# Review of minibinder variants against a rubrerythrin domain

The starting design is a helical minibinder of 81 residues that lies against the helices of a rubrerythrin diiron-binding domain-containing protein from Synergistales. All structures and binding outcomes here are computed, and none has been measured.

Target sequence: MSIVLSAADVFSAAVLLEERGARFYSESAARFRGEEKKLLSGLASMERTHAERFRTILDGLSRSTGEEADPESQAYLKTLTEDRIFTEAVTPDEGDTFPGILEKAITVEKNSVFFYTAVKDTLASKMDGADIDRLIREEIGHFQSLTDALQRWRELKGKA

Starting design: MNPIIKRLIAVLKLMYDDADDEEAREVIKKYYDKLSEGGDEAFDSLTDEEIDKLKDKYPNLFVLLQIFRIFWRNYKERKKQ

Predicted starting complex, target first:
């Protein structure tokens, strides 16, 4: 059995993904000051920029082609995103420390990498492939940087 | 030179090698050269204003520098204890 993904549904899911990430980072930034706040606010801004790009493409699909959501594609994407990729609630909790936020941020970035990789061919129908590759590399870069940050924090924590 | 700063310099080199346009490479090289020459003190001299300007056009560089500033500050605070 094969699943046919509509471009409109993929770009809708991409917007949702980026908006959820932006909300996580924005809410997390509100809990900190100084450098931590600046990092998290910057990540929120980056997620919003991605969401705006995807929404512009999505809006263009609706105007120019009349392309509409497909129920089977929506059901599959909902399962993929909400039941497999987004099953972990990624929200800041009251009392989260900065390394706790980093753990959640790593999940946000990992989910993005997985999603964009999984739907890359559909994205390529409306975006230049080089732009998609740059997006994926950006998200991998964030994942790597946040993972290194958490690992370093844990190394410092080990003193008696 | 502190291992945290050495690691940052190494990551900047990888970022430089992976960059897909000349303007991005020039910006990354600026930070690579500055840190390679001035080490810990050069890193301490980076201002919030300078780094904030990277956010829109060079997001990965922004994230990298901000993360290392957090760990550099934390390292220095822990060392004082």
């Amino acid at each position: 059995m094969s699943i046919v993904l509509s471009a409109a549904d993929v770009f809708s899911a991409a917007v949702l993904l980026e908006e959820r990430g932006a909300r996580f980072y924005s809410e997390s930034a509100a809990r900190f000051r100084g450098e931590e706040k600046k990092l998290l606010s910057g990540l929120a801004s980056m997620e919003r920029t991605h969401a705006e790009r995807f929404r512009t493409i999505l809006d263009g699909l609706s105007r120019s082609t009349g392309e509409e959501a497909d129920p089977e594609s929506q059901a599959y994407l909902k399962t993929l995103t909400e039941d497999r990729i987004f099953t972990e609630a990624v929200t800041p909790d009251e009392g989260d420390t900065f390394p706790g936020i980093l753990e959640k941020a790593i999940t946000v970035e990992k989910n993005s990498v997985f999603f964009y990789t999984a739907v890359k061919d559909t994205l390529a129908s409306k975006m230049d492939g080089a732009d998609i590759d740059r997006l994926i590399r950006e998200e991998i870069g964030h994942f790597q940087s946040l993972t290194d940050a958490l690992q370093r924090w844990r190394e410092l924590k080990g003193k008696a | 030179m502190n291992p945290i700063i050495k690691r940052l310099i190494a990551v900047l080199k990888l970022m430089y090698d992976d960059a897909d346009d000349e303007e991005a490479r020039e910006v990354i090289k600026k930070y690579y050269d500055k840190l390679s020459e001035g080490g810990d003190e050069a890193f301490d001299s980076l201002t919030d204003e300078e780094i904030d300007k990277l956010k829109d056009k060079y997001p990965n560089l922004f994230v990298l520098l901000q993360i290392f500033r957090i760990f550099w500050r934390n390292y220095k605070e822990r060392k004082k204890q």

Binder helix 5 supplies most of the interface. Its Pro59, Phe62, Val63, Gln66, Ile67 and Ile70 cover a largely nonpolar strip around the target's Leu39, Gly42, Leu43 and Met46, while its Phe71 rests on the target's Ala149, Arg152 and Trp153. Binder Asn60 hydrogen-bonds to target His142, and binder Asp48 forms a salt bridge with target Lys38.

Each candidate changes the best binder so far, called the parent, and is compared with it.

## Candidate 1: p.Asn74Ile

Predicted affinity for the target after p.Asn74Ile is greatly improved. The asparagine, on helix 5, has no stable target contact, whereas isoleucine lies against target Trp153. Binder Phe71 also picks up target Leu156, while binder Ile4 leaves target Arg152. Covering the tryptophan ring with a hydrophobic side chain probably extends the nonpolar interface. This candidate becomes the parent.

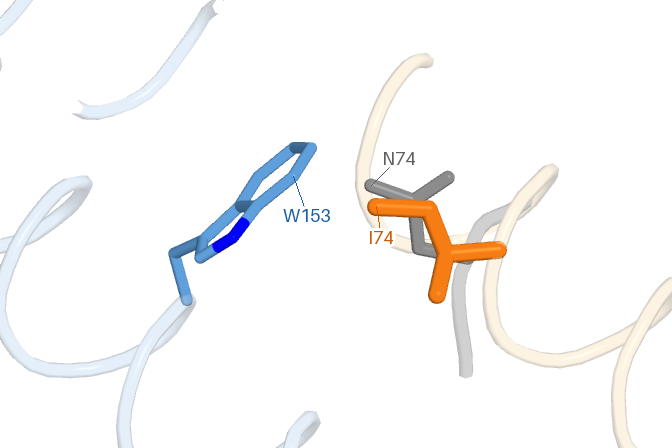
The p.Asn74Ile change, with the old side chain gray, the new one orange and target Trp153 blue. Throughout, dashed lines are the polar contacts of just the one model drawn; the discussion ignores those that don't recur across predictions.

## Candidate 2: p.Phe71Glu

Modelled binding after p.Phe71Glu is far worse than the parent's. The phenylalanine sits among target Ala149, Arg152, Trp153 and Leu156, and with glutamate the binder cannot be placed reliably. Burying a charge in this mostly nonpolar patch is probably costly, even with an arginine nearby. Phe71 stays.

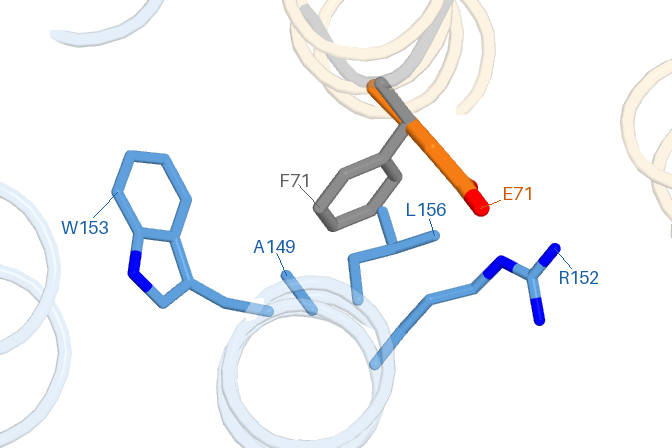
The p.Phe71Glu variant laid onto the parent's pose, with target Ala149, Arg152, Trp153 and Leu156.

## Candidate 3: p.Pro59Val and p.Arg78Glu

Together, p.Pro59Val and p.Arg78Glu leave the predicted hold on the target far looser. At one end of helix 5, Pro59 touches target Met46 and Glu138; at the other, Arg78 rests on target Leu156 and hydrogen-bonds to its backbone. Glutamate cannot donate that bond, but no dependable pose emerges and either change could be responsible. Both are dropped.

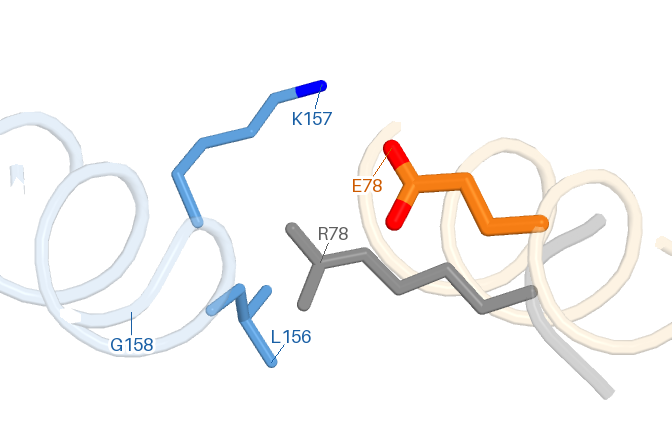
The p.Arg78Glu change laid onto the parent's pose, with target Leu156, Lys157 and Gly158.

## Candidate 4: p.Gln66Asp

Computed affinity after p.Gln66Asp is sharply reduced. Gln66, midway along helix 5, leans on target Leu39, while the variant's placement is uncertain. The shorter aspartate may cover that leucine poorly and bring negative charge near target Glu35. The parent stands.

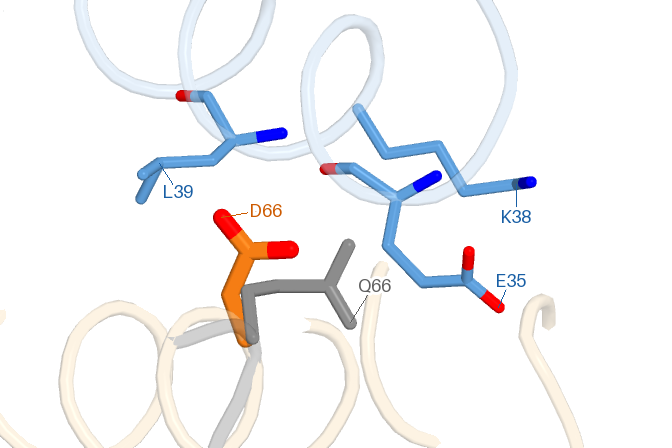
The p.Gln66Asp variant laid onto the parent's pose, with target Glu35, Lys38 and Leu39.

## Candidate 5: p.Asp56Glu and p.Gln66Phe

Binding after p.Asp56Glu and p.Gln66Phe is predicted to be much worse than the parent's. Asp56, on helix 4, has no lasting target contact, so suspicion falls on position 66, where a rigid ring may not fit beside target Leu39. The changes are not separated, however, and there is no trustworthy pose to inspect. Neither is kept.

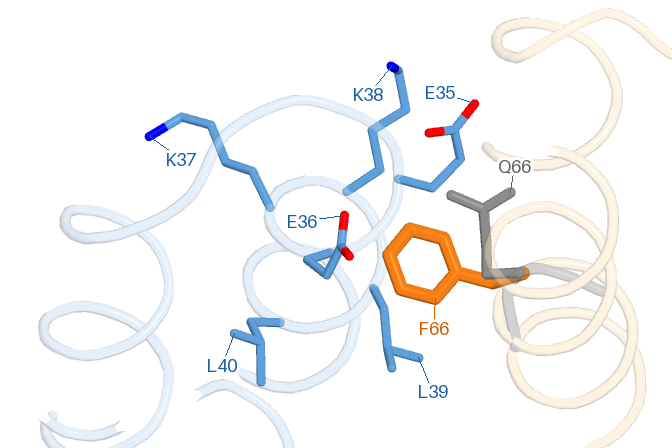
The p.Gln66Phe change laid onto the parent's pose, with target residues Glu35 through Leu40.

## Candidate 6: p.Arg7Lys and p.Phe71Arg

The pair p.Arg7Lys and p.Phe71Arg leaves the modelled hold much looser. Arg7, on helix 1, only grazes target Asp148, whereas Phe71 occupies the patch around target Trp153. The variant has no well-defined placement. A positive charge at position 71, beside target Arg152, is the likelier cause, though it is not tested alone. Both changes are discarded.

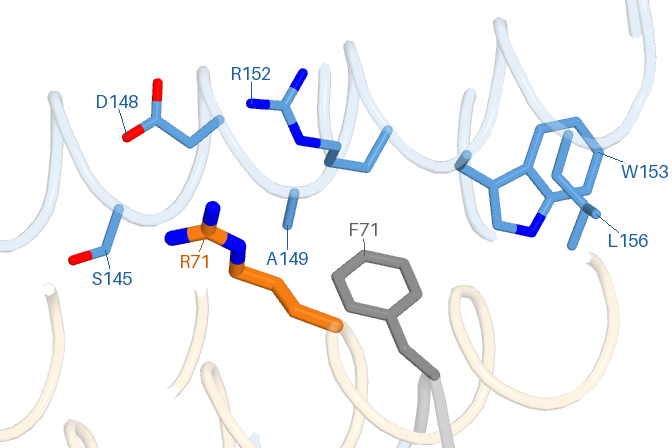
The p.Phe71Arg change with target Ser145, Asp148, Ala149, Arg152, Trp153 and Leu156.

## Candidate 7: p.Asp48Gln

Expected affinity after p.Asp48Gln is greatly reduced. Glutamine at this helix 4 position still touches target Lys38 but cannot form the aspartate's salt bridge. Binder Val63 also loses target Leu39, and binder Phe71 loses target Trp153 and Leu156, suggesting that the charge pair helps seat the whole binder. Asp48 is retained.

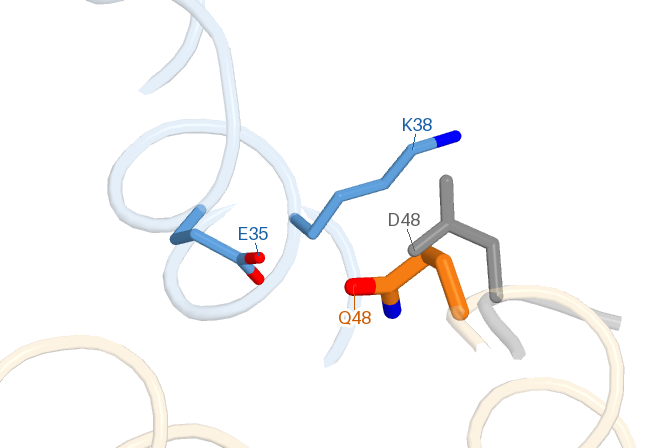
The p.Asp48Gln change with target Glu35 and Lys38.

## Candidate 8: p.Val63Met and p.Ile70Asn

Computed binding after p.Val63Met and p.Ile70Asn is far worse than the parent's. On helix 5, Val63 meets target Leu39, Leu43 and Met46, and Ile70 meets target Glu35, Glu36, Leu39 and Phe98. The variant sits differently, with Met63 against target Lys110, Val113, Ile140 and Phe143 and Asn70 lacking a stable partner. Added length at 63, added polarity at 70 or both may spoil the original fit. Neither is kept.

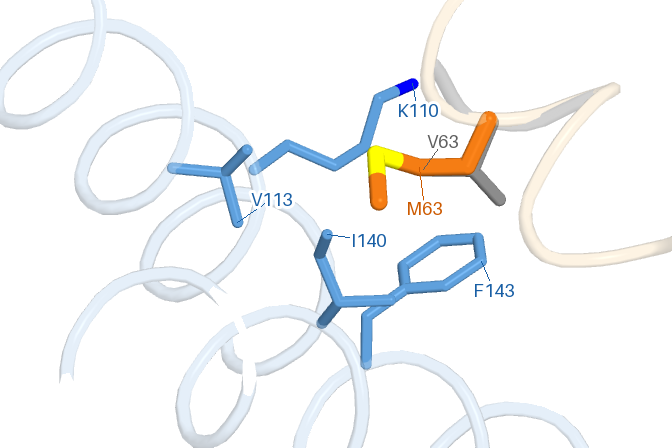
The p.Val63Met change, with the parent laid onto the new pose beside target Lys110, Val113, Ile140 and Phe143.

## Candidate 9: p.Arg7His

The p.Arg7His change leaves the predicted hold far looser. Where arginine just brushes target Asp148, histidine lies against target Arg152 and hydrogen-bonds to it. These contacts do not explain the loss. Arg7 stays.

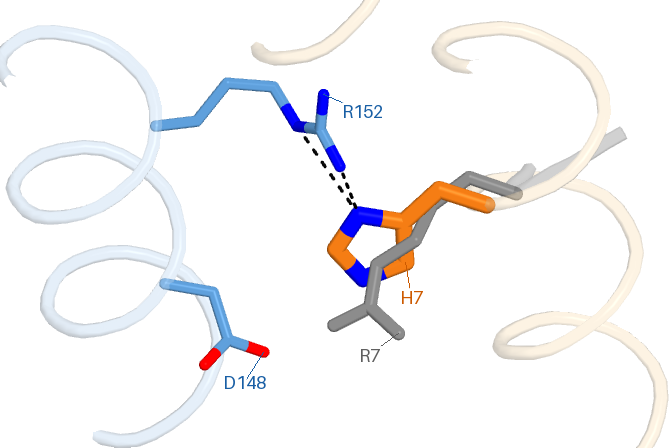
The p.Arg7His change with target Asp148 and Arg152.

## Candidate 10: p.Asn60Gln

Modelled affinity after p.Asn60Gln is sharply reduced. Asn60, early in helix 5, hydrogen-bonds to target His142, and the variant yields no reliable pose. Glutamine offers the same amide one carbon farther out, so this site seems sensitive to reach. The change is dropped.

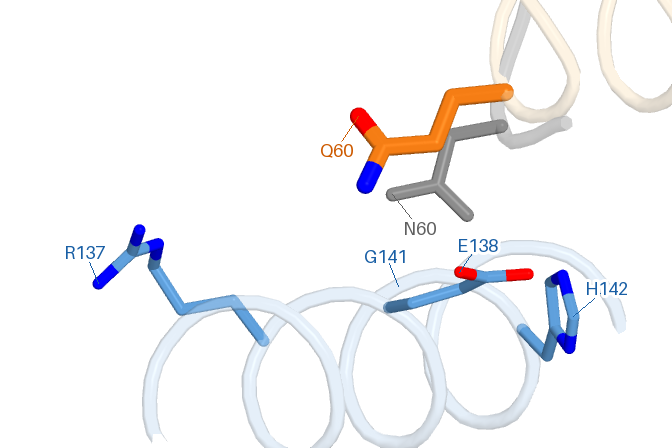
The p.Asn60Gln change with target Arg137, Glu138, Gly141 and His142.

## Candidate 11: p.Phe62Leu

Predicted binding after p.Phe62Leu is much worse than the parent's. Phe62, on helix 5, covers target Gly42 and Met46, and with leucine the binder's position is unresolved. Glycine leaves a hollow on a helix surface, which an aromatic ring may fill better than a smaller, branched side chain. Phe62 remains.

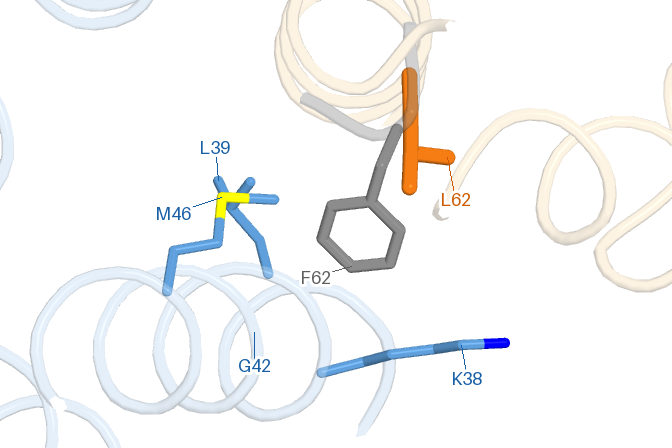
The p.Phe62Leu change with target Lys38, Leu39, Gly42 and Met46.

## Candidate 12: p.Pro59Asp and p.Phe62Trp

Combining p.Pro59Asp and p.Phe62Trp leaves the computed hold far looser. Tryptophan keeps target Gly42 and Met46 and adds Lys38 and Leu39, but binder Asp48 and Gln66 lose their packing against those two. Aspartate still touches target Met46 while putting a like charge near target Glu138. Repulsion, crowding or both could outweigh the new contacts, and the parent stands.

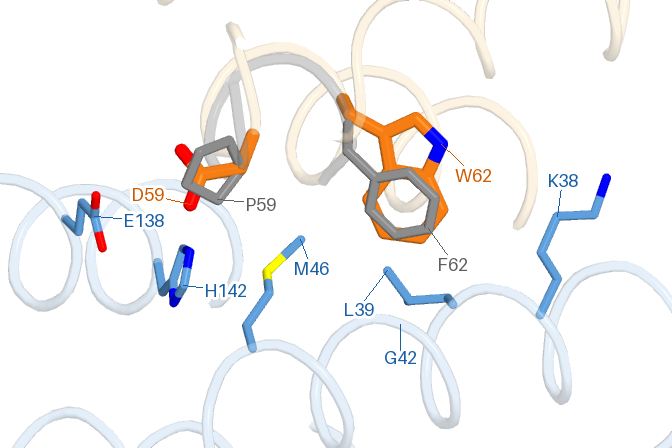
The p.Phe62Trp and p.Pro59Asp changes with target Lys38, Leu39, Gly42, Met46, Glu138 and His142.

## Candidate 13: p.Pro59Tyr

Affinity after p.Pro59Tyr is predicted to be greatly reduced. Proline fits against target Met46 and Glu138, whereas the tyrosine variant cannot be positioned with confidence. A compact, rigid residue probably suits both this contact and the start of helix 5. Pro59 is retained.

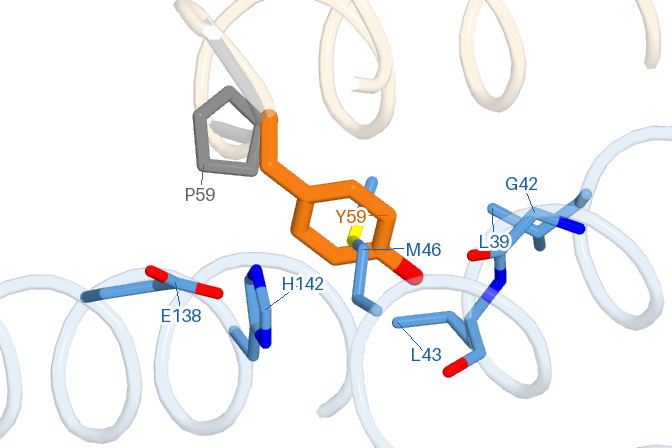
The p.Pro59Tyr variant laid onto the parent's pose, with target residues including Met46, Glu138 and His142.

## Candidate 14: p.Leu64Gln

Modelled binding after p.Leu64Gln is better than the parent's. Leucine at this helix 5 position has no consistent target partner, while glutamine hydrogen-bonds to target Ser145 and the backbone of target Gly141. Satisfying these polar groups plausibly outweighs the packing lost elsewhere, including that of binder Phe62 on target Met46. This candidate becomes the parent, carrying Ile74 and Gln64.

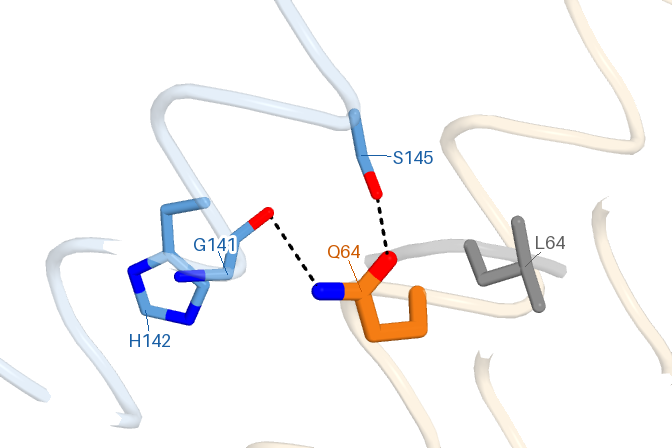
The p.Leu64Gln change with target Gly141, His142 and Ser145.

## Candidate 15: p.Gln64Glu and p.Arg73His

Together, p.Gln64Glu and p.Arg73His leave the predicted hold tighter. Glutamate keeps the bond to target Ser145 but loses the one to Gly141. Farther along helix 5, histidine gives up the arginine's salt bridges with target Glu35 and Glu36 and hardly reaches Glu35. Meanwhile, binder Arg7, Asp48 and Lys55 gain packing on target Arg152, Lys38 and Met46, respectively. The local contacts do not account for the gain, and neither change can be credited alone. Both pass into the new parent.

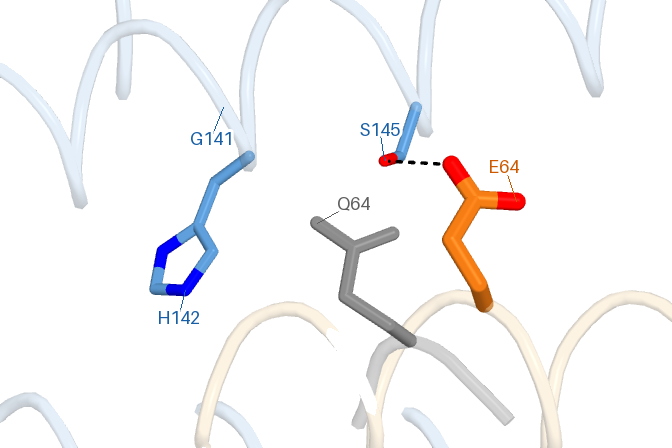
The p.Gln64Glu change with target Gly141, His142 and Ser145.

## Candidate 16: p.Ile4Tyr and p.Asn60Ser

Computed affinity after p.Ile4Tyr and p.Asn60Ser is greatly reduced. On helix 1, tyrosine settles against target Arg152, which isoleucine only skims. Serine keeps the hydrogen bond to target His142 and adds one to Glu138. However, binder Arg7 leaves target Arg152, and binder Asp48 loses its salt bridge with target Lys38. These losses may matter more, though which change causes them is unclear. Neither is kept.

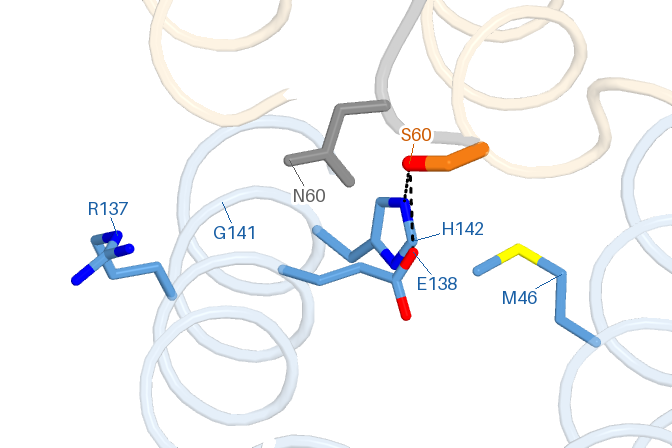
The p.Asn60Ser change with target Met46, Arg137, Glu138, Gly141 and His142.

## Candidate 17: p.Lys55Gly and p.Phe71Val

Expected binding after p.Lys55Gly and p.Phe71Val is about on par with the parent's. Glycine removes a helix 4 contact with target Met46, and valine keeps target Ala149 and Arg152 but misses Trp153. Set beside the charged replacements, this suggests that nonpolar character matters more than ring size at position 71, at least in this pairing. The parent is unchanged.

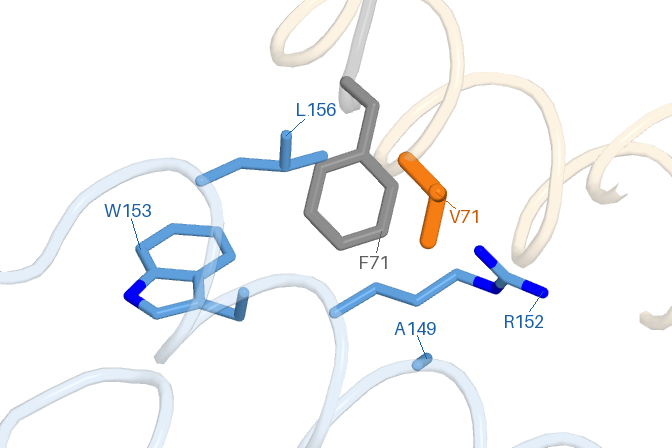
The p.Phe71Val change with target Ala149, Arg152, Trp153 and Leu156.

## Candidate 18: p.Asp48Glu and p.Gln66Ser

The pair p.Asp48Glu and p.Gln66Ser leaves the modelled hold looser. Glutamate preserves the salt bridge with target Lys38. In this parent, Gln66 hydrogen-bonds to the side chain and backbone of target Glu35 and lies across Lys38 and Leu39, but serine retains only the Leu39 contact. Its shorter reach is a plausible cause, though a cost from the longer acid cannot be excluded. Both are dropped.

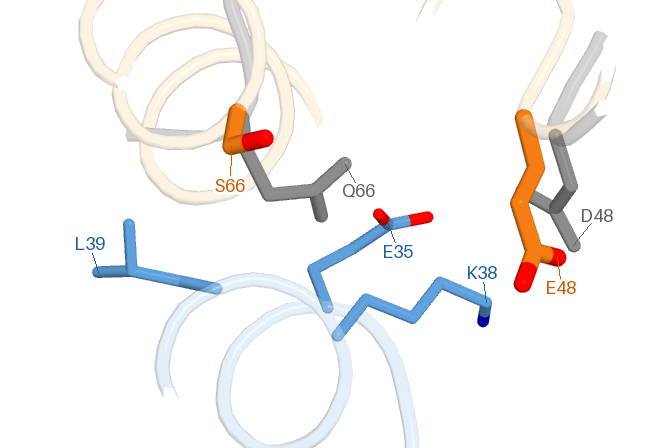
The p.Gln66Ser and p.Asp48Glu changes with target Glu35, Lys38 and Leu39.

## The resulting design: p.Leu64Glu, p.Arg73His and p.Asn74Ile

Candidate 15 is the best overall. It is predicted to bind far better than the starting design, and its interface is modelled with confidence.

Final sequence: MNPIIKRLIAVLKLMYDDADDEEAREVIKKYYDKLSEGGDEAFDSLTDEEIDKLKDKYPNLFVELQIFRIFWHIYKERKKQ

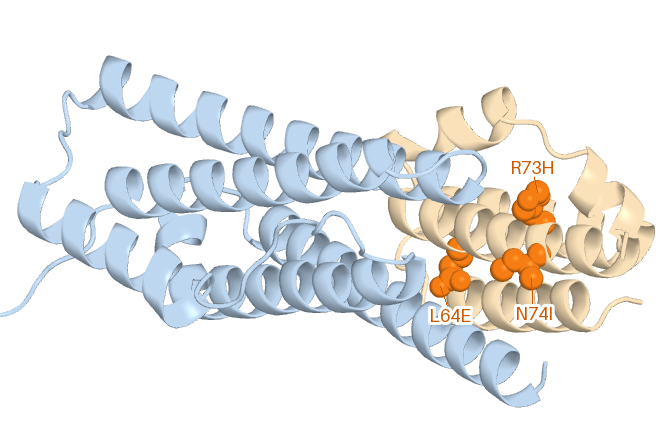
The final complex, with the target pale blue, the binder pale orange and the side chains that differ from the start as orange spheres.

## What this target wants from a binder

The predictions favor a hydrophobic face on binder helix 5. It has compact Pro59 by target Met46, Phe62 over target Gly42, and aliphatic residues at 63, 67 and 70 along the strip around target Leu39 and Leu43. Nonpolar side chains at 71 and 74 cover the patch around target Trp153, with isoleucine at 74 giving the clearest predicted gain.

Around that face, the predictions favor polar groups of suitable reach: Asp48 for target Lys38, Asn60 for target His142, glutamine or glutamate at 64 for target Ser145, and Gln66 for target Glu35.

They disfavor charge at binder position 71, a neutral amide at 48, leucine at 62, histidine at 7, and every replacement tried at 59, 60 and 66, although several of these appear only in pairs. The evidence for 63 and 70 comes from one combined candidate, and that for 67 from contacts alone. Extra contacts at one position are a poor guide to predicted binding, especially when established ones are lost elsewhere.